# Tuning a helical minibinder against a Burkholderiales metal-binding protein

The starting design is a 77-residue minibinder that lays its second helix across a metal-binding protein from Burkholderiales, with a little support from its third.

Target sequence: MNKLNELAPPSSTPLVDSIKKLRTLLSCFLLASVAYTASAQGNPVAEVWKDPSCGCCEDWVHHMEEAGFKVKIHNDGNEEARKKLLVPVKYGSCHTAKIGNYVVEGHVPAADIKRMLKEKPTARGLTAPGMPIGSPGMDGPAFAGQKAAYDVLLIKNDGSTAVYQSYR

Starting design: QKKLSKEEREEKMEEALEEMVDYLKNEKGWSDEEVQKKVNIYDRIKGPISKIFDEKLYENPEDFSYFEYLKTTLGVN

A model of the two together, with the target as the first chain:
């Protein structure tokens, strides 16, 4: 009976346990470092002009806040801001934003805005013209899951546009 | 071209809505229930749409179609 118990291999030694703890701590530190580096990049403040009673504009502001933007709201309409930020009327919408050095007109998804801020194109900004059903802020319960196809357009410095992202 | 009054604009929008309803029922063959879903969405957004209509009409009154704009906005082409 005693010899069989003595043949059981030891599961670990103090040195092996220390090495395992060190590897575990290094793995946790590396994961924490990745998380910190991802959260270290802040977004510019999104400065938004809208009418005081625009519900879909407020819902888009909420979408931007959920995406990590701080928002400053001007409840005095967006016509003057659109003109000053050089958005052609053809490409206008119910609200206008200034985000960093870019204009963002209408219900542009935050993901496209973040990609623009990373890529830093030479352009005025982005527009989702009109109010496409299913775009951010046009997708609450009242829309019953309905969606329109739409494009997000890059507004070039000469006022012409190119497709930046399509939604189908 | 002068800007439309609020009343004139509301009339143009109601005409466009009626044209869209007729199109969906009589050209696309939609049921009353399907059409009513689009009407409910229009009622939700007609305030902001009215503003966009004013701006577009003011810039290009001869080339603007309320009906075509509404069809595109609601995704019912």
């Amino acid at each position: 009976m005693n010899k069989l118990n003595e043949l059981a291999p030891p599961s670990s030694t103090p040195l092996v346990d220390s090495i395992k703890k060190l590897r575990t701590l290094l793995s946790c530190f590396l994961l924490a470092s990745v998380a910190y580096t991802a959260s270290a990049q802040g977004n510019p403040v999104a400065e938004v002009w809208k009418d005081p009673s625009c519900g879909c504009c407020e819902d888009w502001v909420h979408h931007m806040e959920e995406a990590g933007f701080k928002v400053k709201i001007h409840n005095d309409g967006n016509e003057e801001a659109r003109k000053k930020l050089l958005v052609p009327v053809k490409y206008g919408s119910c609200h206008t934003a200034k985000i960093g050095n870019y204009v963002v007109e209408g219900h542009v998804p935050a993901a496209d805005i973040k990609r623009m801020l990373k890529e830093k194109p030479t352009a005025r900004g982005l527009t989702a013209p009109g109010m496409p059903i299913g775009s951010p802020g046009m997708d609450g319960p009242a829309f019953a899951g309905q969606k329109a196809a739409y494009d997000v357009l890059l507004i070039k410095n000469d006022g012409s546009t190119a497709v930046y992202q399509s939604y189908r | 071209q002068k800007k439309l009054s609020k009343e004139e604009r509301e009339e143009k929008m109601e005409e466009a809505l009626e044209e869209m309803v007729d199109y969906l029922k009589n050209e696309k063959g939609w049921s009353d229930e399907e059409v009513q879903k689009k009407v409910n969405i229009y009622d939700r957004i007609k305030g902001p749409i009215s503003k966009i209509f004013d701006e577009k009409l003011y810039e290009n009154p001869e080339d603007f179609s309320y009906f075509e704009y509404l069809k595109t906005t609601l995704g019912v082409n």

Structures and outcomes here are computed predictions, and none has been tested experimentally.

The binder's Ile41, Ile45, Pro48, Ile52 and Leu74 cover a mostly nonpolar target surface formed by Met131, Ile133, Met138 and Phe143. Polar contacts flank it: binder Lys38 hydrogen bonds to target Gln146, while binder Lys51 and Glu55 form salt bridges with target Asp51 and Arg82, respectively.

Changes always refer to the binder. Each variant is compared with the parent sequence, meaning the best design so far.

## K37T and L74R

K37T with L74R gives a predicted loss, and the model cannot place the variant confidently. Binder Lys37 only grazes target Gln146, whereas Leu74 rests on target Ile133. Putting a charge against that nonpolar side chain may be the larger cost.

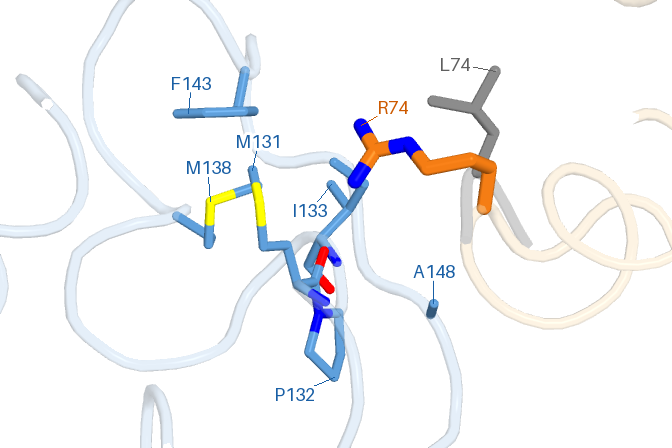
L74R laid onto the parent's pose near target Ile133, with the old side chain gray, the new one orange and target residues blue. Dashes in these pictures mark polar contacts in a single prediction; the description keeps to bonds found in a majority of the models.

## R44K and I49Y

This pair is a poorer predicted binder, with no reliable pose. In the parent, Arg44 lies against target Ala142 and Ile49 brushes target Met131. Lysine keeps the charge, so the bulky tyrosine seems the likelier problem.

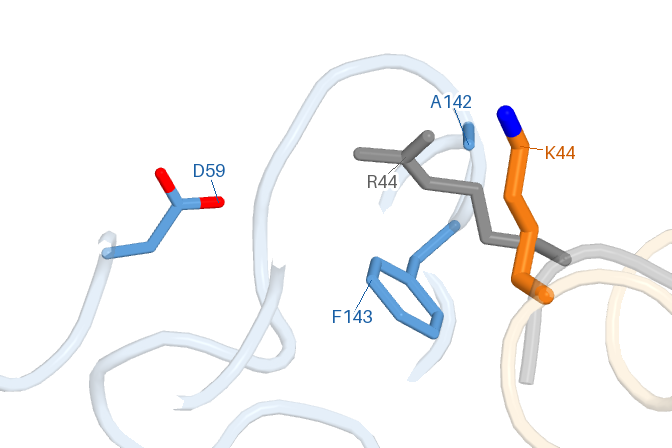
R44K beside target Ala142 and Phe143.

## R44S, I45T and L74V

The variant is inferior by the score, and its placement is uncertain. All three side chains shrink, plausibly withdrawing cover from target Ala142 (position 44), Met131, Met138 and Phe143 (position 45), and Ile133 (position 74).

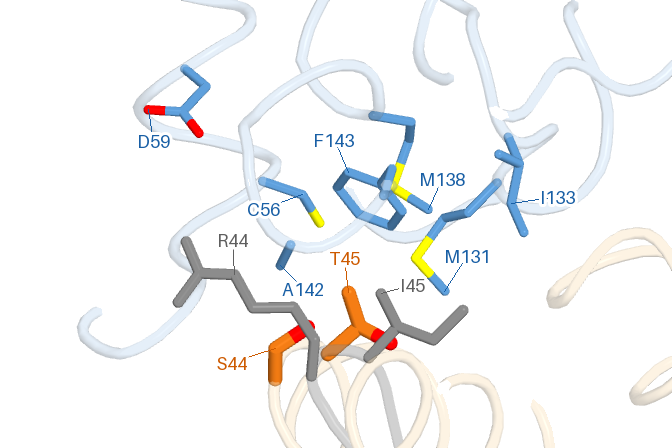
I45T and R44S near target Met138, Ala142 and Phe143.

## K51R, E55K and Y69W

These changes bring a predicted loss, again without a dependable pose. Arginine could preserve the bridge to target Asp51, and binder Tyr69 hardly reaches target Gly130. E55K, however, replaces the partner of target Arg82 with a like charge, a reasonable suspect.

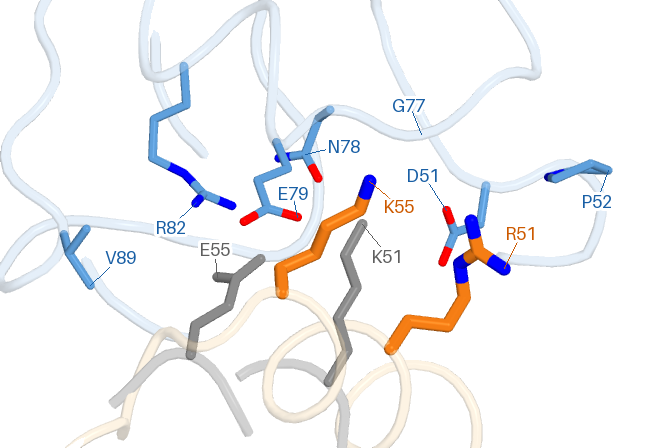
E55K and K51R laid onto the parent's pose near target Asp51, Glu79 and Arg82.

## E55D

E55D leaves the score essentially unchanged. The shorter acid still bridges to target Arg82 and still sits near the like-charged target Glu79. Binder Thr73 picks up a contact with target Met131, to no evident benefit. The parent keeps Glu55.

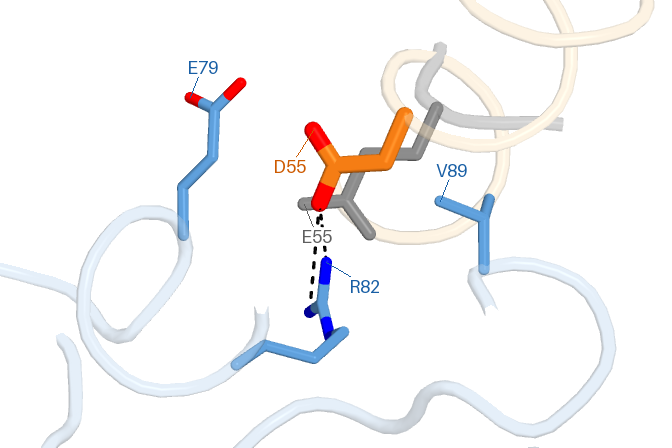
E55D with target Glu79 and Arg82.

## K56R

K56R is a predicted gain and enters the parent sequence. Like the lysine, binder Arg56 hydrogen bonds to the backbone of target Lys90, but it also packs against that residue. Its broad guanidinium group probably fits this loop more closely.

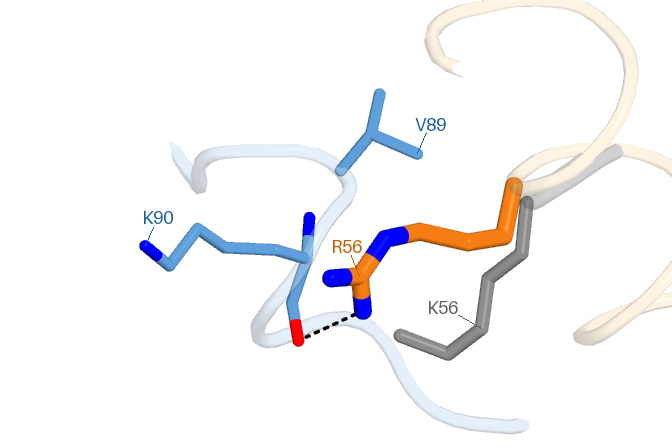
K56R beside target Val89 and Lys90.

## I52F and E55D

Together these cause a large predicted loss and leave no credible pose. Binder Ile52 nestles against target Ser93, Cys94, Gly130 and Met131. Since E55D alone is neutral in the previous parent, the likely cause is a ring too large for that space.

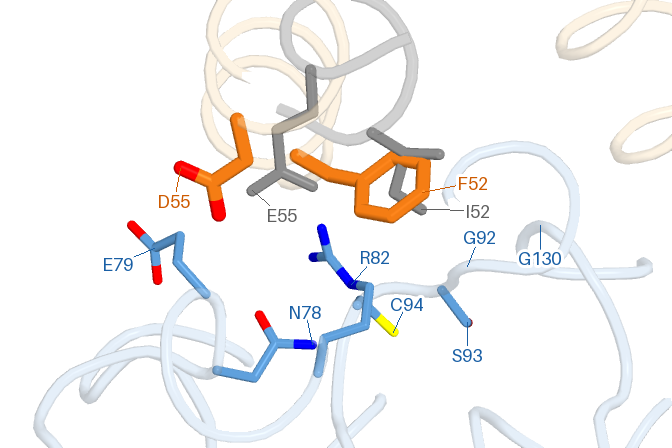
I52F and E55D near target Arg82, Ser93, Cys94 and Gly130.

## P48D, T73I and G75A

This is a much poorer predicted binder, and its position is unresolved. In the parent, Pro48 touches target Cys54 and Met131, Thr73 makes a backbone-to-backbone hydrogen bond with target Ile133, and Gly75 skims target Ala148. Any of these could be disturbed.

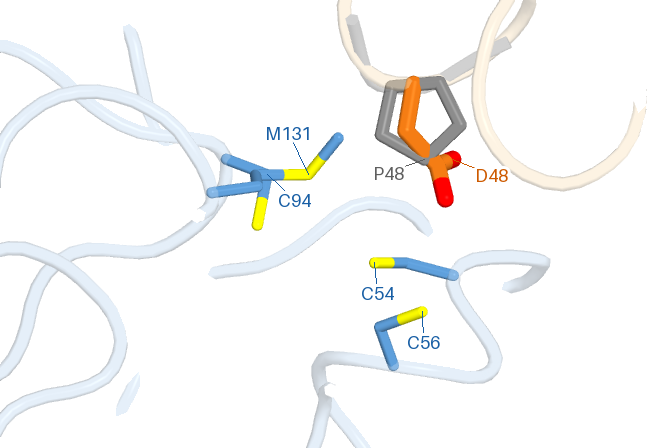
P48D near target Cys54, Cys56 and Met131.

## P48D and I49L

The pair is superior by the score, and both changes are kept. Binder Asp48 still touches target Cys54 and Met131, and Leu49 still meets Met131, so the contacts don't explain the gain. Removing proline and a beta-branched residue may favor the helix. The previous loss now points more toward T73I or G75A.

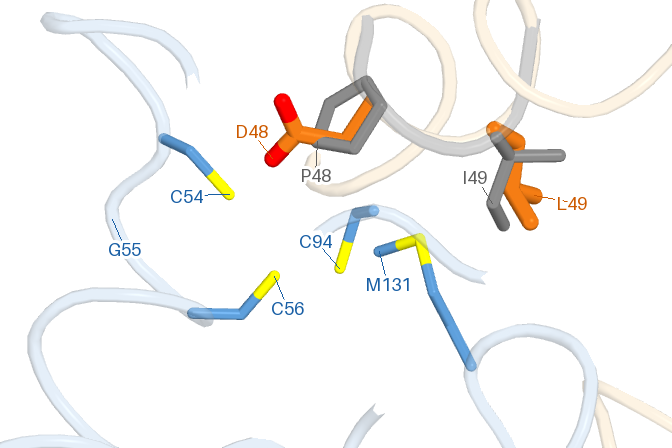
P48D and I49L near target Cys54 and Met131.

## R44K, I52L and Y69E

The result is about level, so the parent stands. Binder Lys44 still packs against target Ala142. Leu52 keeps target Ser93 and Gly130 but trades Cys94 and Met131 for Gly92. Glu69 gives up the tyrosine's packing and hydrogen bond with target Gly130, apparently at little cost.

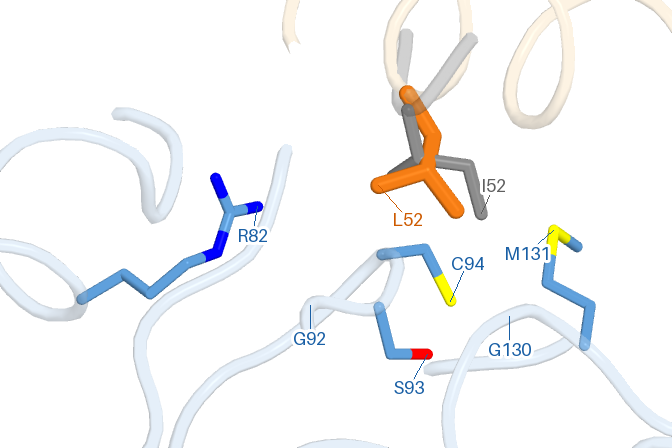
I52L among target Gly92, Ser93, Gly130 and Met131.

## K37Q, L49F and L74I

A large predicted loss follows, with no trustworthy pose. Binder Lys37 and Leu74 make only glancing contacts, while Leu49 lies against target Met131. A ring there could crowd the interface, though the three effects cannot be separated.

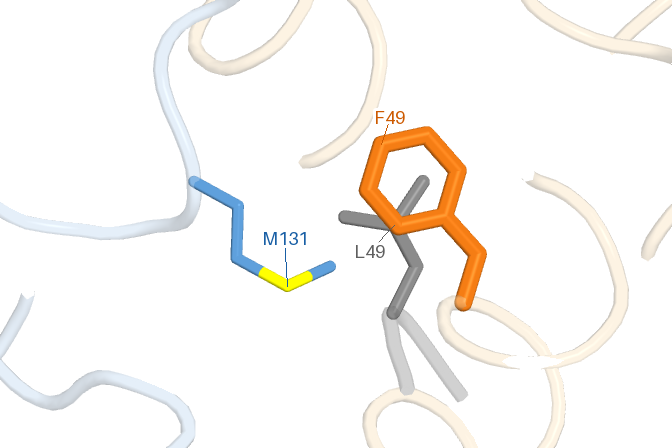
L49F beside target Met131.

## L49F

Alone, L49F makes a poorer predicted binder. Phenylalanine still contacts target Met131, so its extra bulk finds no new partner and may fit less well. This loss is smaller than the preceding one, suggesting that K37Q or L74I adds harm there.

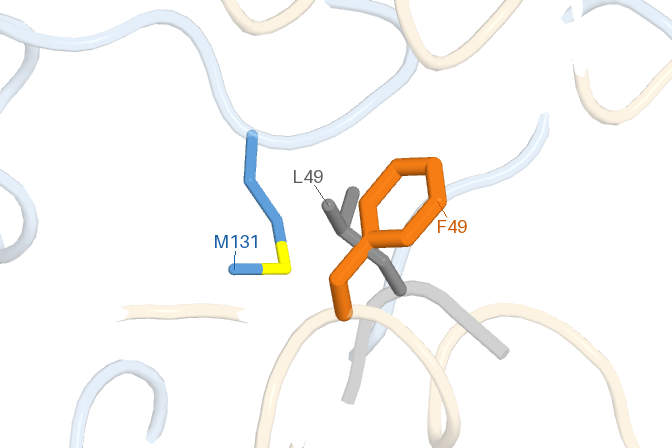
The single change L49F next to target Met131.

## R44K and I52L

This variant scores about the same and is not adopted. Binder Lys44 keeps target Ala142, while Leu52 holds target Ser93, Gly130 and Met131 but loses Cys94. A new hydrogen bond from binder Lys51 to target Ser53 brings no net gain. Given the similar result with Y69E included, Tyr69 looks dispensable.

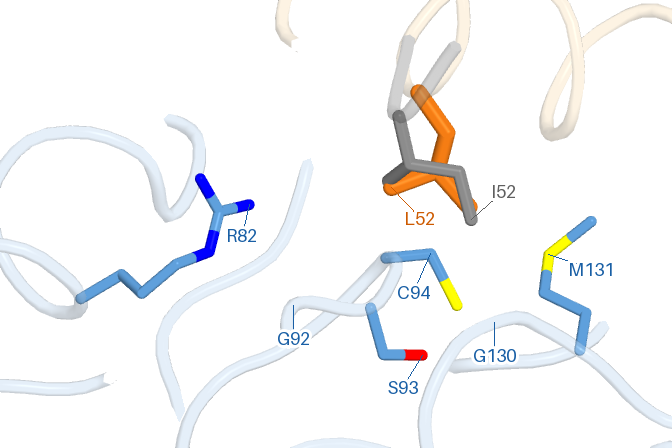
I52L near target Ser93, Cys94, Gly130 and Met131.

## I52L, E59H and N60S

The combination is a better predicted binder and becomes the parent sequence. Binder His59 settles against target Val89, where the parent's glutamate has no stable contact. Leu52 again covers target Ser93, Gly130 and Met131, and loop position 60 stays clear of the target. Histidine's ring is a plausible contributor, though it is never tested alone.

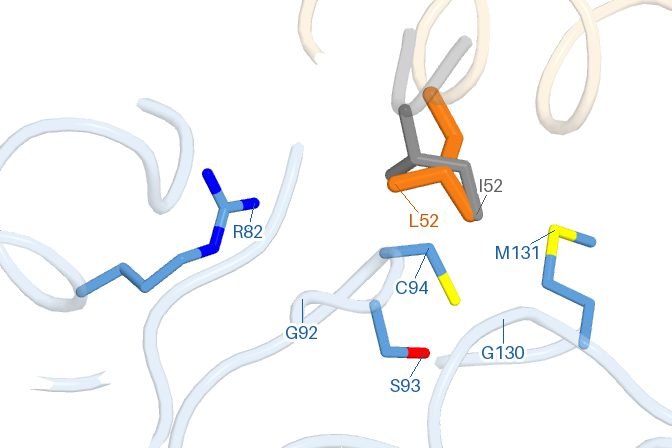
I52L with target Ser93, Gly130 and Met131.

## K38H, E55H and H59V

The variant is far inferior by the score, and no pose is convincing. It alters three binder contacts at once: Lys38's hydrogen bond to target Gln146, Glu55's bridge to target Arg82, and His59's packing on target Val89. Losing several flanking anchors may be too much.

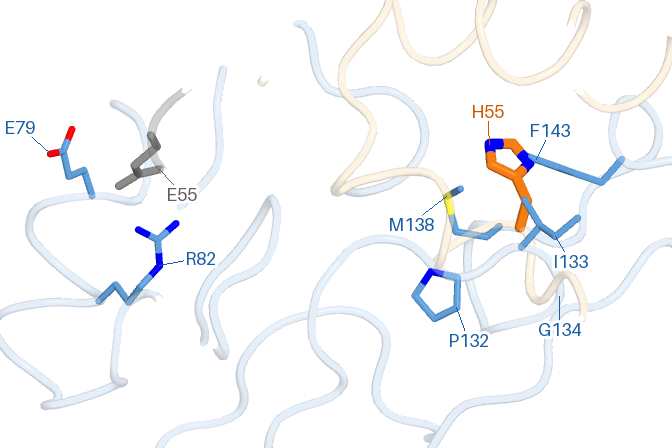
E55H laid onto the parent's pose near target Glu79 and Arg82.

## L52F, T72S and L74F

These produce a large predicted loss, and the binder shifts. Phe52 keeps target Met131 but leaves Ser93 and Gly130 for Cys56. Binder Phe74 packs against target Ile133, Ser72 grazes target Pro129 and Pro132, and Thr73 hydrogen bonds to the target's Met131 backbone.

Meanwhile, binder Lys38, Ile41 and Arg44 lose their packing with target Gln146, Ile133 and Ala142, respectively. The added rings may lever the second helix out of place.

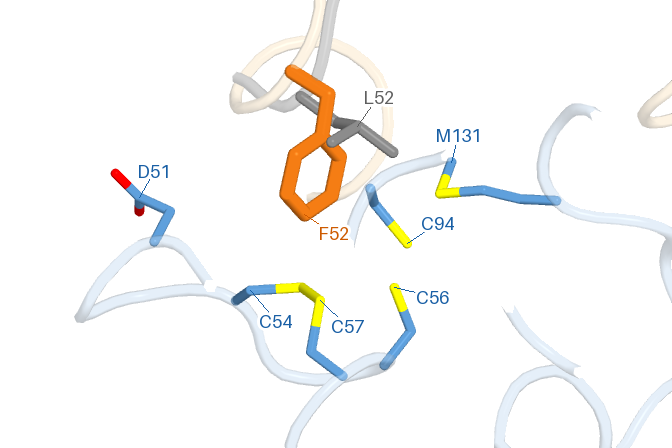
L52F near target Cys56 and Met131, with the old binder laid onto the new pose.

## D43E, L57D and Y69E

The three give a predicted gain and are kept. Binder positions 43 and 57 have no lasting target contact before or after, and Glu69 drops the tyrosine's contact with target Gly130. The interface offers no explanation; the binder's own fold or charge may be responsible.

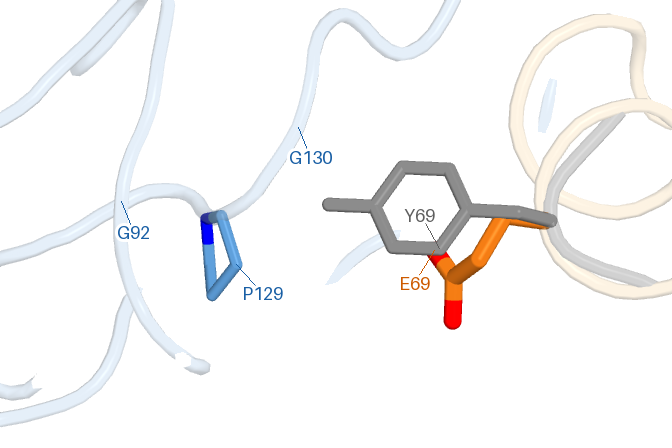
Y69E near target Pro129 and Gly130.

## The resulting design

The best design carries D43E, P48D, I49L, I52L, K56R, L57D, E59H, N60S and Y69E. It is far superior to the start by the score, with a confidently predicted interface.

Final sequence: QKKLSKEEREEKMEEALEEMVDYLKNEKGWSDEEVQKKVNIYERIKGDLSKLFDERDYHSPEDFSYFEELKTTLGVN

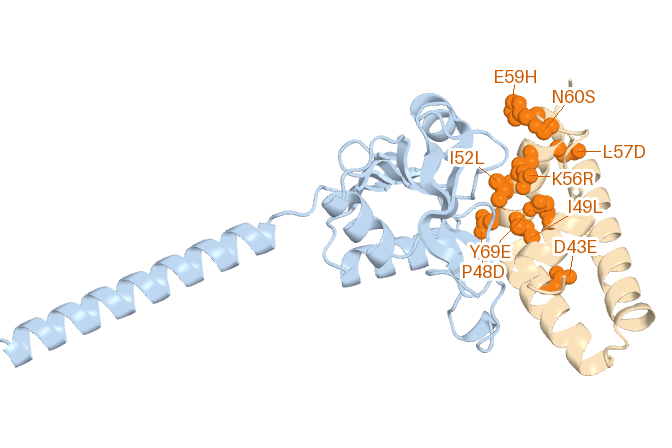
The final complex, with the target pale blue, the binder pale orange and side chains that differ from the start as orange spheres.

## What this target wants

The predictions favor a helix with medium-sized aliphatic side chains at its center. Binder Ile41 and Ile45 cover target Ile133, Met138 and Phe143, while Leu49 and Leu52 meet target Met131. Isoleucine also serves at 52, and aspartate at 48 accompanies a gain.

Around that center, the favored designs keep Lys38 for target Gln146, a long basic residue at 44 for target Ala142, Lys51 for target Asp51, and an acid at 55 for target Arg82. Binder Arg56 and His59 pack against the target's Val89–Lys90 loop. In the final model, binder Lys3 also bridges to target Glu79, and Thr73 pairs with the backbone of target Ile133.

The predictions argue against aromatic rings at 49 and 52. Shrinking Ile45, removing the acid at 55 and altering positions 72–75 also look risky, although each is only tried alongside other changes.